# Side-chain changes in a minibinder against a NadR/Ttd14 AAA domain-containing protein

The target is a NadR/Ttd14 AAA domain-containing protein, and the sequence used here may represent a single domain of it.

Target sequence: MACPLKRELAALTPSDRLHVITGGPGSGKSTLIDALAAVGVATSEEVGRRIIREQVAAGENALPWGDQRRFAKLMLAGETAAHAFALERGETVLLDRGVPDVAGFLRVSGIAVPPVLDRAARTNRYNRRVFLAPFWADIFTEDAERKQSMQLAAATEAIMRATYAEYGYTIVELPRAPVAERVAFVLDHLNAAG

Starting binder, 81 residues: MSEEERREAKEILEELAYLLKKAKDYLIREVVPKIEDEEDREMAEVSVEAVASVILQEAMQRLGMNTEEDKSYFMAKLFKK

Folding the sequences together gives this model.
């Protein structure tokens, strides 16, 4: 019999300052994060996109369309480092994806989640409320760096939602609205989550 | 950001990228291979790379050099042979 009050009292731990946005491509997540950064919210770049940039620059093949298992290892290391550095900032940080997204990537790819990743997802915690940027056909654009279909976008969203729920997070779905309204929505939640 | 501020930020980030690359390459060459367990060794390698990347990215954000062109330019310096 878990004590629900004890969980509520722990809402003010340092990890509570770390807020994740997850979702699939075509959701406007990058635009929203850029807009939040512009109004002074500390943010972190999507680890997967950084890895792709690095792998291409190095002539390596640890890519979502290449060596997927190595890509996931790089993502796990990157998300773990991003979590640690965000925690050390001592302020509210909005993270573009988190450790559970690595498990979601493997599931999208049909690869089993290894024990090391499962353990990392359970130990590197974030605020219990995770923002989900839903697929929104009206604003869907293919990012040349992602090159994903609408079907993959919807499947990725569903898997990320299920993955974060499995690791004990509560999904807070972003409105399908212009970026200014999404910014206000996030800021309200960041202020209330104190 | 003024042209002078941009020039100064670029010089700082170029030097930082150079130093991070040297430290990362040194650790991967001299320290990581001493790890006996293959799985631990591979994770150490990717972790050294990840930490270098996050440090450089944090500095770019703090210095206002965070466009997609900036990211491509400076991150390439960290990983290009």
């Amino acid at each position: 019999m878990a004590c629900p009050l004890k969980r509520e009292l722990a809402a003010l731990t340092p990890s509570d300052r770390l807020h994740v946005i997850t979702g699939g491509p075509g959701s406007g997540k990058s635009t929203l994060i850029d807009a939040l950064a512009a109004v002074g919210v500390a943010t972190s770049e999507e680890v997967g996109r950084r890895i792709i940039r690095e792998q291409v620059a190095a002539g390596e093949n640890a890519l979502p369309w290449g060596d997927q298992r190595r890509f996931a290892k790089l993502m796990l290391a990157g998300e773990t480092a991003a979590h640690a550095f965000a925690l050390e900032r001592g302020e509210t940080v909005l993270l573009d994806r988190g450790v559970p997204d690595v498990a979601g990537f493997l599931r999208v790819s049909g690869i089993a989640v290894p024990p090391v990743l499962d353990r990392a997802a359970r130990t590197n915690r974030y605020n219990r409320r995770v923002f989900l940027a839903p697929f929104w056909a009206d604003i869907f654009t293919e990012d040349a760096e992602r090159k994903q279909s609408m079907q993959l976008a919807a499947a990725t969203e569903a898997i990320m939602r299920a993955t974060y729920a499995e690791y004990g997070y509560t999904i807070v779905e972003l409105p399908r609205a212009p970026v200014a309204e999404r910014v206000a929505f996030v800021l309200d939640h960041l202020n209330a989550a104190g | 950001m003024s042209e002078e501020e941009r020039r100064e930020a670029k010089e700082i980030l170029e030097e930082l990228a150079y130093l991070l690359k040297k430290a990362k390459d040194y650790l991967i060459r001299e320290v990581v291979p001493k790890i006996e367990d293959e799985e631990d060794r591979e994770m150490a390698e990717v972790s050294v790379e990840a930490v270098a990347s996050v440090i450089l990215q944090e500095a770019m954000q703090r210095l206002g050099m965070n466009t997609e062109e900036d990211k491509s330019y400076f991150m390439a310096k960290l990983f290009k042979k």

The site is mostly helical. One stretch of the target presents the charged residues R49, R50, R53 and E54, with E45 and E60 in nearby loops. Another presents a nonpolar surface of L74, L76, A77, A81, A82 and F85, bounded by R70 and K73 at one end and R89 at the other. The starting binder meets this site with helices 2 and 3.

All structures and binding outcomes here come from computation, and none from experiment. Each variant is built on and compared with the current lead, the best design up to that point.

## V54->Q/R62->K

The first variant carries V54->Q/R62->K, and predicted binding improves greatly. Both positions lie on binder helix 2. V54 rests against target A81 and F85, whereas Q54 lies against A82 and F85 and also hydrogen-bonds to target R50. Binder R62 sits near the like-charged target R89, while K62 has no persistent partner. Binder M75 also gains contact with target R50.

Glutamine may suit this border between nonpolar and charged surfaces, and the lysine may relieve repulsion, but this comparison cannot separate their effects. Both changes are carried forward.

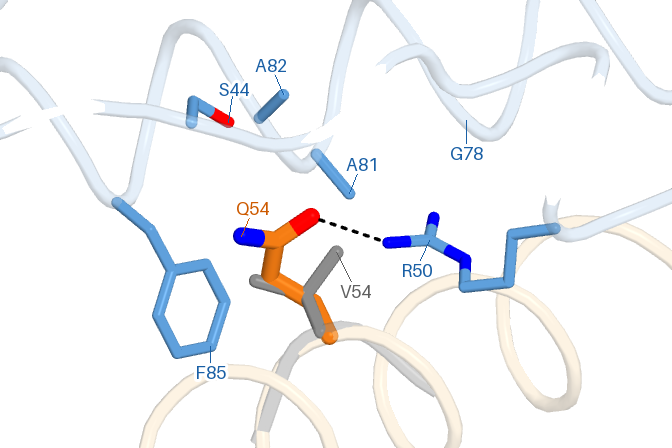
V54->Q, with the old side chain in gray, the new one in orange, and target residues including R50, A81, A82 and F85 in blue. Dashes in these pictures mark polar contacts in a single prediction; the discussion ignores those that don't recur across predictions.

## E58->D

With E58->D, the binder is predicted to bind the target less readily. In the current lead, E58 on helix 2 just reaches target F85 and R89. Aspartate keeps the charge but is one methylene shorter and only grazes F85. Binder Q54 also loses contact with target A82, although binder Q57 gains a hydrogen bond to target E45. The acid probably needs glutamate's length to approach R89, and E58 stays.

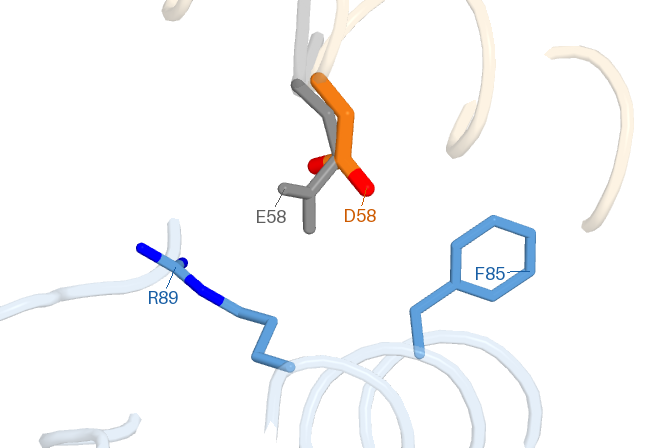
E58->D beside target F85 and R89.

## Q54->T

Evaluated with Q54->T, the binder is expected to bind far more weakly than the current lead. Threonine keeps the contact with target F85 but gives up both the hydrogen bond to R50 and the packing against A82. Binder M75 loses target R50 as well. Polarity alone seems insufficient here, since a short, branched side chain is unlikely to span the distance that glutamine covers. The change is dropped.

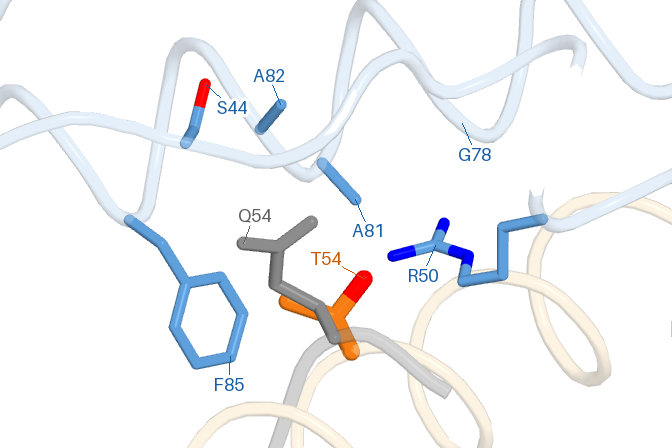
Q54->T among target residues including R50, A81, A82 and F85.

## Q54->M

In the case of Q54->M, modelled binding suffers greatly. Methionine has ample length and covers target A81, A82 and F85, but it lacks the amide that bonds to target R50. Binder Q57 shifts its hydrogen bond from target R50 to E45, and binder M75 also leaves R50. A new contact between binder M43 and target L76 does not compensate.

Together with the threonine result, this suggests that position 54 needs both reach and a hydrogen-bonding tip. Q54 is retained.

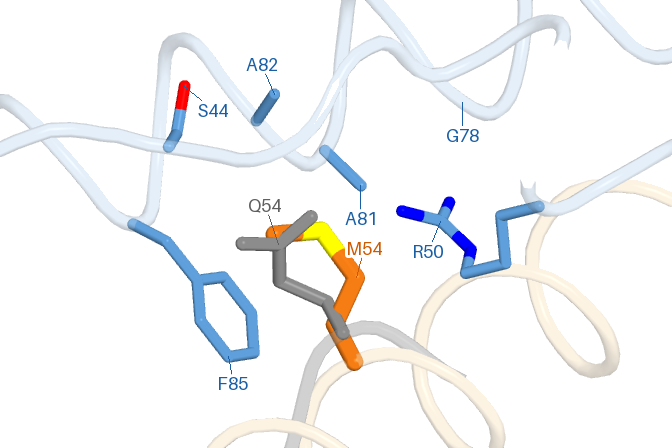
Q54->M with the surrounding target residues, including R50, A81, A82 and F85.

## Q57->L

For this binder, Q57->L is predicted to hinder binding severely. Q57 on helix 2 lies against target E45 and R50 and hydrogen-bonds to R50, whereas leucine merely brushes the arginine. The contacts of binder Q54 with target A82 and binder M75 with target R50 also disappear. A hydrocarbon side chain is probably a poor partner for these charged residues, where an amide can donate or accept a hydrogen bond. The current lead stands.

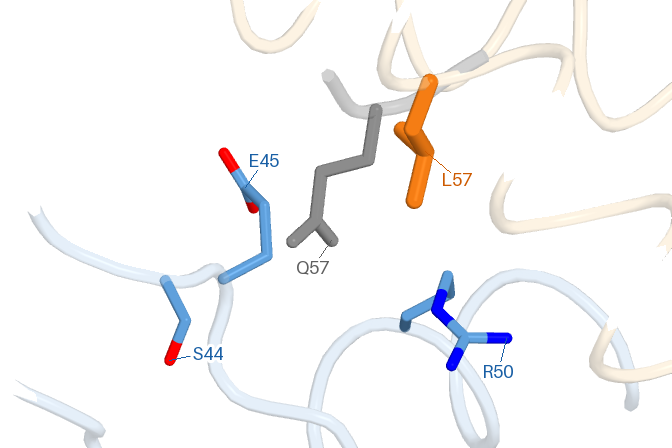
Q57->L next to target S44, E45 and R50.

## M43->Q

If the binder is given M43->Q, it is expected to bind the target much worse. M43 on helix 2 makes only light contact with target L76. Glutamine engages target K73, L76 and V116 and hydrogen-bonds to the K73 backbone, while binder D40 gains a salt bridge to target R119.

Farther along the helix, however, binder S53 loses its hydrogen bond to target E54, and binder Q54 loses both its bond to target R50 and its contact with A82. The new interactions may come at the expense of more valuable central ones. M43 is kept.

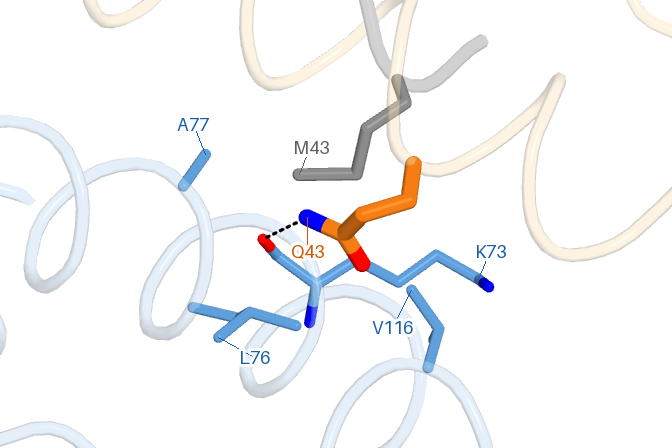
M43->Q near target K73, L76, A77 and V116.

## V51->L/E58->Y

This variant concerns V51->L/E58->Y: computed binding worsens sharply. On helix 2, V51 has no regular target partner, while L51 reaches target A81. Y58 settles against target F85 but lacks glutamate's light contact with R89. Binder K62 now approaches that like-charged arginine, binder M75 loses target R50, and binder Q57 gains a hydrogen bond to target E45.

Removing an acid near these positive charges may cost more than the added packing returns, although neither change can be blamed alone. Neither is carried forward.

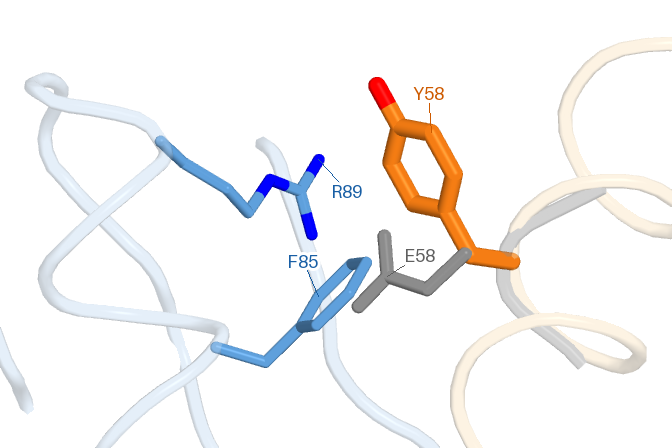
E58->Y, from the V51->L/E58->Y variant, beside target F85 and R89.

## K71->H

Carrying K71->H, the binder is predicted to bind about as before. K71 on helix 3 forms a salt bridge with target E45 and lies against the like-charged target R53. Histidine, which is mostly neutral, keeps only the R53 contact. Elsewhere, binder M43 gains packing against target L76, and binder E68 no longer sits close to target E45. The lost attraction and the reduced repulsion may roughly cancel. The current lead keeps K71.

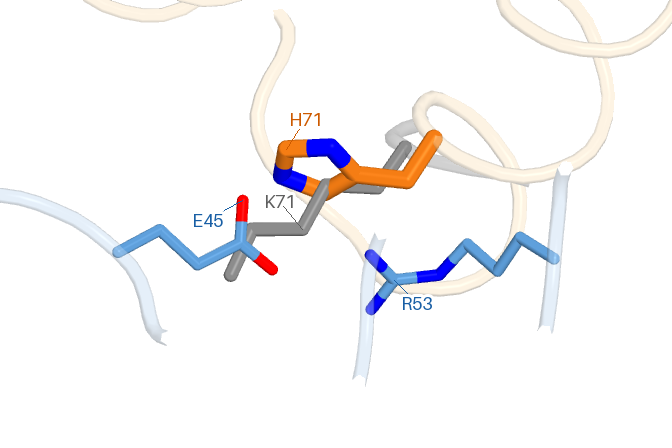
K71->H with target E45 and R53.

## M43->E

Evaluated with M43->E, the binder is predicted to bind far more weakly than the current lead. Methionine lightly touches target L76, but the glutamate variant cannot be placed reliably on the target, so it offers no contacts to interpret. Since glutamine also fares badly here, the position may prefer a nonpolar side chain. M43 remains.

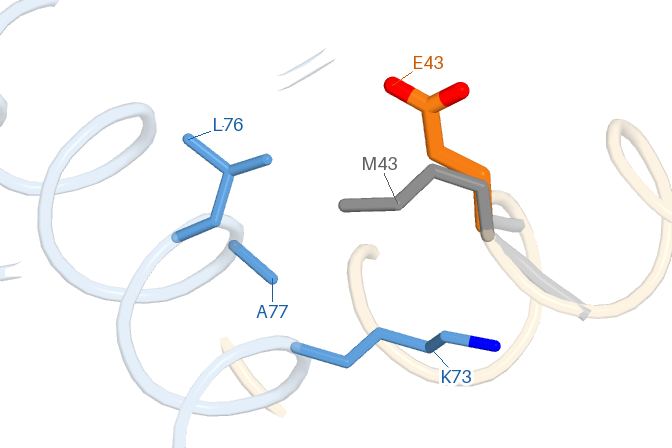
M43->E, with the variant superimposed on the earlier design's pose, near target K73, L76 and A77.

## S72->E

As for S72->E, predicted binding improves greatly. At this helix 3 position, serine and glutamate both only skim target R53. Binder M43 gains packing against target L76, and binder E68 is no longer near the like-charged target E45, but the same shifts accompany K71->H without a net benefit.

The contacts therefore do not explain the size of the gain. Longer-range attraction to the arginine-rich part of the target is one possibility. E72 joins the current lead.

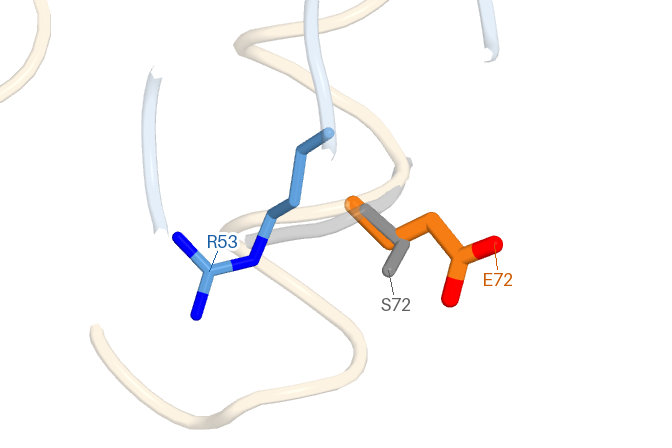
S72->E beside target R53.

## E58->L

For this binder, E58->L greatly hinders modelled binding. In the current lead, E58 forms a salt bridge with target R89. Leucine touches that arginine but cannot offset its charge, and binder K62 again comes close to it. As with aspartate and the tyrosine-containing variant, the result is consistent with a need for an acid long enough to reach R89. E58 is retained.

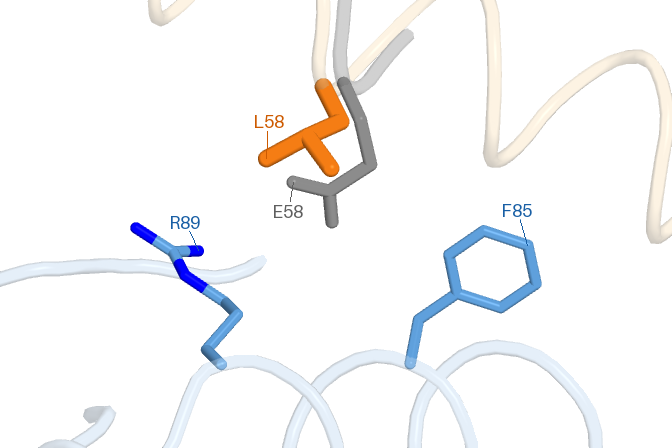
E58->L alongside target F85 and R89.

## M75->A

Given M75->A, the binder is expected to bind the target better. M75 on helix 3 leans on target R50, whereas alanine sits against target R53 and E54. Binder S53 exchanges simple packing against R50 for a hydrogen bond to it, and binder Q57 gains a hydrogen bond to target E45.

The small, helix-favoring residue may let helix 3 fit more closely while leaving R50 room for polar partners. A75 is carried forward.

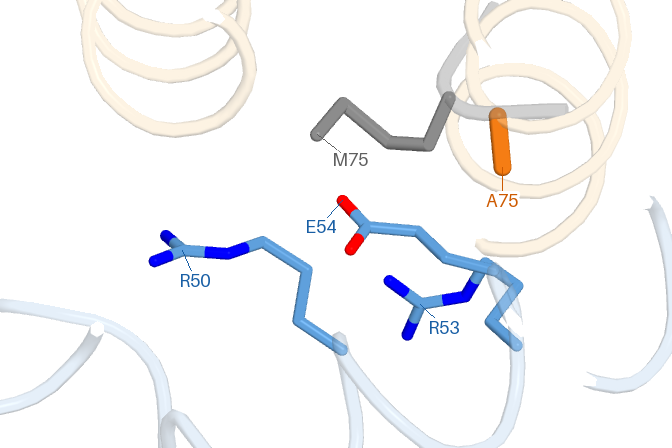
M75->A with target R50, R53 and E54.

## Q61->W

The change considered here is Q61->W: predicted binding holds about level. Q61 on helix 2 hydrogen-bonds to target R89 and to the backbone of target T43. Tryptophan gives up these bonds and rests against R89. Aromatic rings often pair well with arginine, which may make up for the loss. With no clear advantage to the change, Q61 stays.

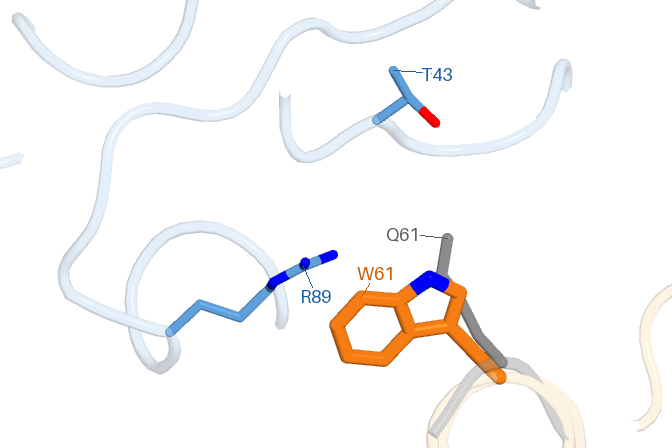
Q61->W near target T43 and R89.

## K81->R

With K81->R, the binder is computed to bind much as before. This terminal loop residue forms a salt bridge with target E60 as either lysine or arginine, suggesting that either positive group serves. The current lead keeps K81.

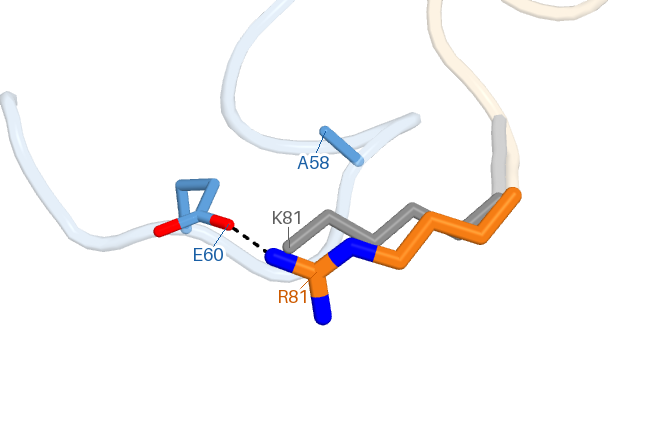
K81->R next to target A58 and E60.

## V46->F

Evaluated with V46->F, the binder is expected to bind far more weakly than the current lead. V46 on helix 2 fits against target L74 and A77. With phenylalanine, the binder shifts on the target and F46 finds no lasting contact. The salt bridge from binder E45 to target R70 is lost, as is the packing of binder Q54 against target A81 and A82. The ring is probably too large for the space that valine fills, and the change is dropped.

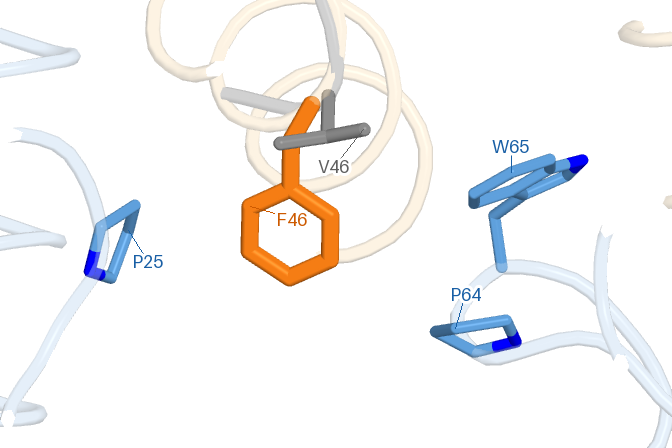
V46->F, with the old binder superimposed on the new pose and target P25, P64 and W65 drawn.

## A75->W/F79->Y

In the case of A75->W/F79->Y, predicted binding suffers greatly. On helix 3, W75 keeps alanine's contact with target R53 but trades E54 for R50. Y79 keeps phenylalanine's contact with target E54 and adds A58. The hydrogen bonds that appear with alanine, from binder S53 to target R50 and from binder Q57 to target E45, both vanish.

This reversal suggests that bulk at position 75 is unfavorable, although the tyrosine may also contribute. Neither change is kept.

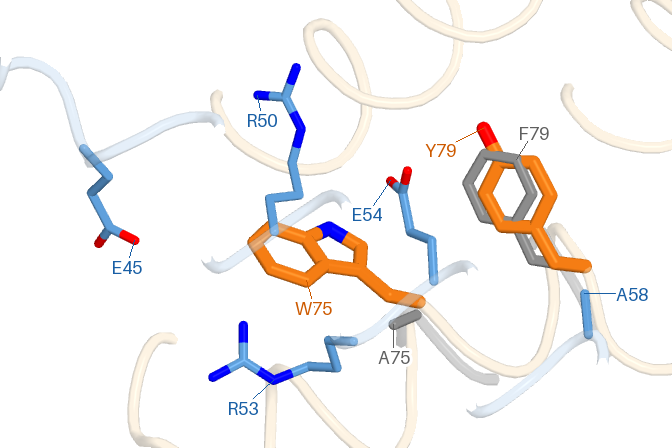
A75->W/F79->Y with target E45, R50, R53, E54 and A58.

## The resulting design

The best design of the series carries V54->Q/R62->K/S72->E/M75->A. It is predicted to bind far better than the starting binder, and its interface is modelled with confidence.

Final sequence: MSEEERREAKEILEELAYLLKKAKDYLIREVVPKIEDEEDREMAEVSVEAVASQILQEAMQKLGMNTEEDKEYFAAKLFKK

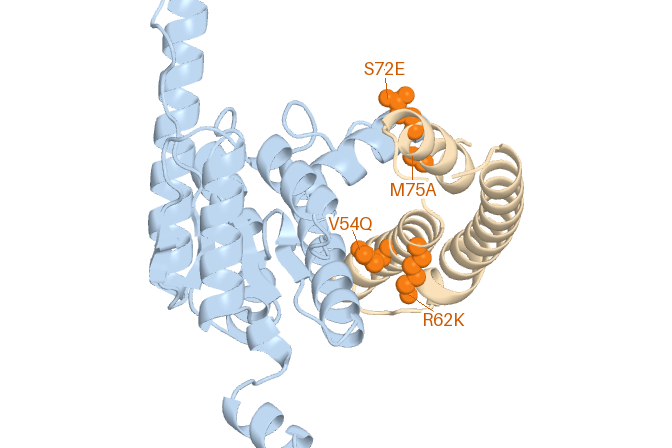
The whole final complex, with the target in pale blue, the binder in pale orange, and the side chains that differ from the start as orange spheres.

## What the predictions favor

Along the target's nonpolar surface, the predictions favor hydrophobic helix 2 residues of modest size. Binder M43 meets target L76, V46 and A50 cover the patch around target L74 and A77, and I55 meets target F85. Where that surface gives way to charged residues, glutamine is preferred. Binder Q54 combines packing with a hydrogen bond to target R50, while binder Q57 and S53 extend the polar network to target E45 and E54.

Around this core, the models favor complementary charge. Binder E58 pairs with target R89, binder E42 and E45 with target K73 and R70, and binder E68 with target R49 and R53. Helix 3 does best with a further glutamate at 72 and a small residue at 75. There is some latitude at binder positions 61, 71 and 81, which tolerate tryptophan, histidine and arginine, respectively.

The predictions argue against polar residues at binder position 43, bulk at 46 and probably 75, threonine at 54, nonpolar replacements for Q54 or Q57, and a shorter or uncharged side chain at 58. Extra local contact is not expected to help when it costs the hydrogen bonds around target R50.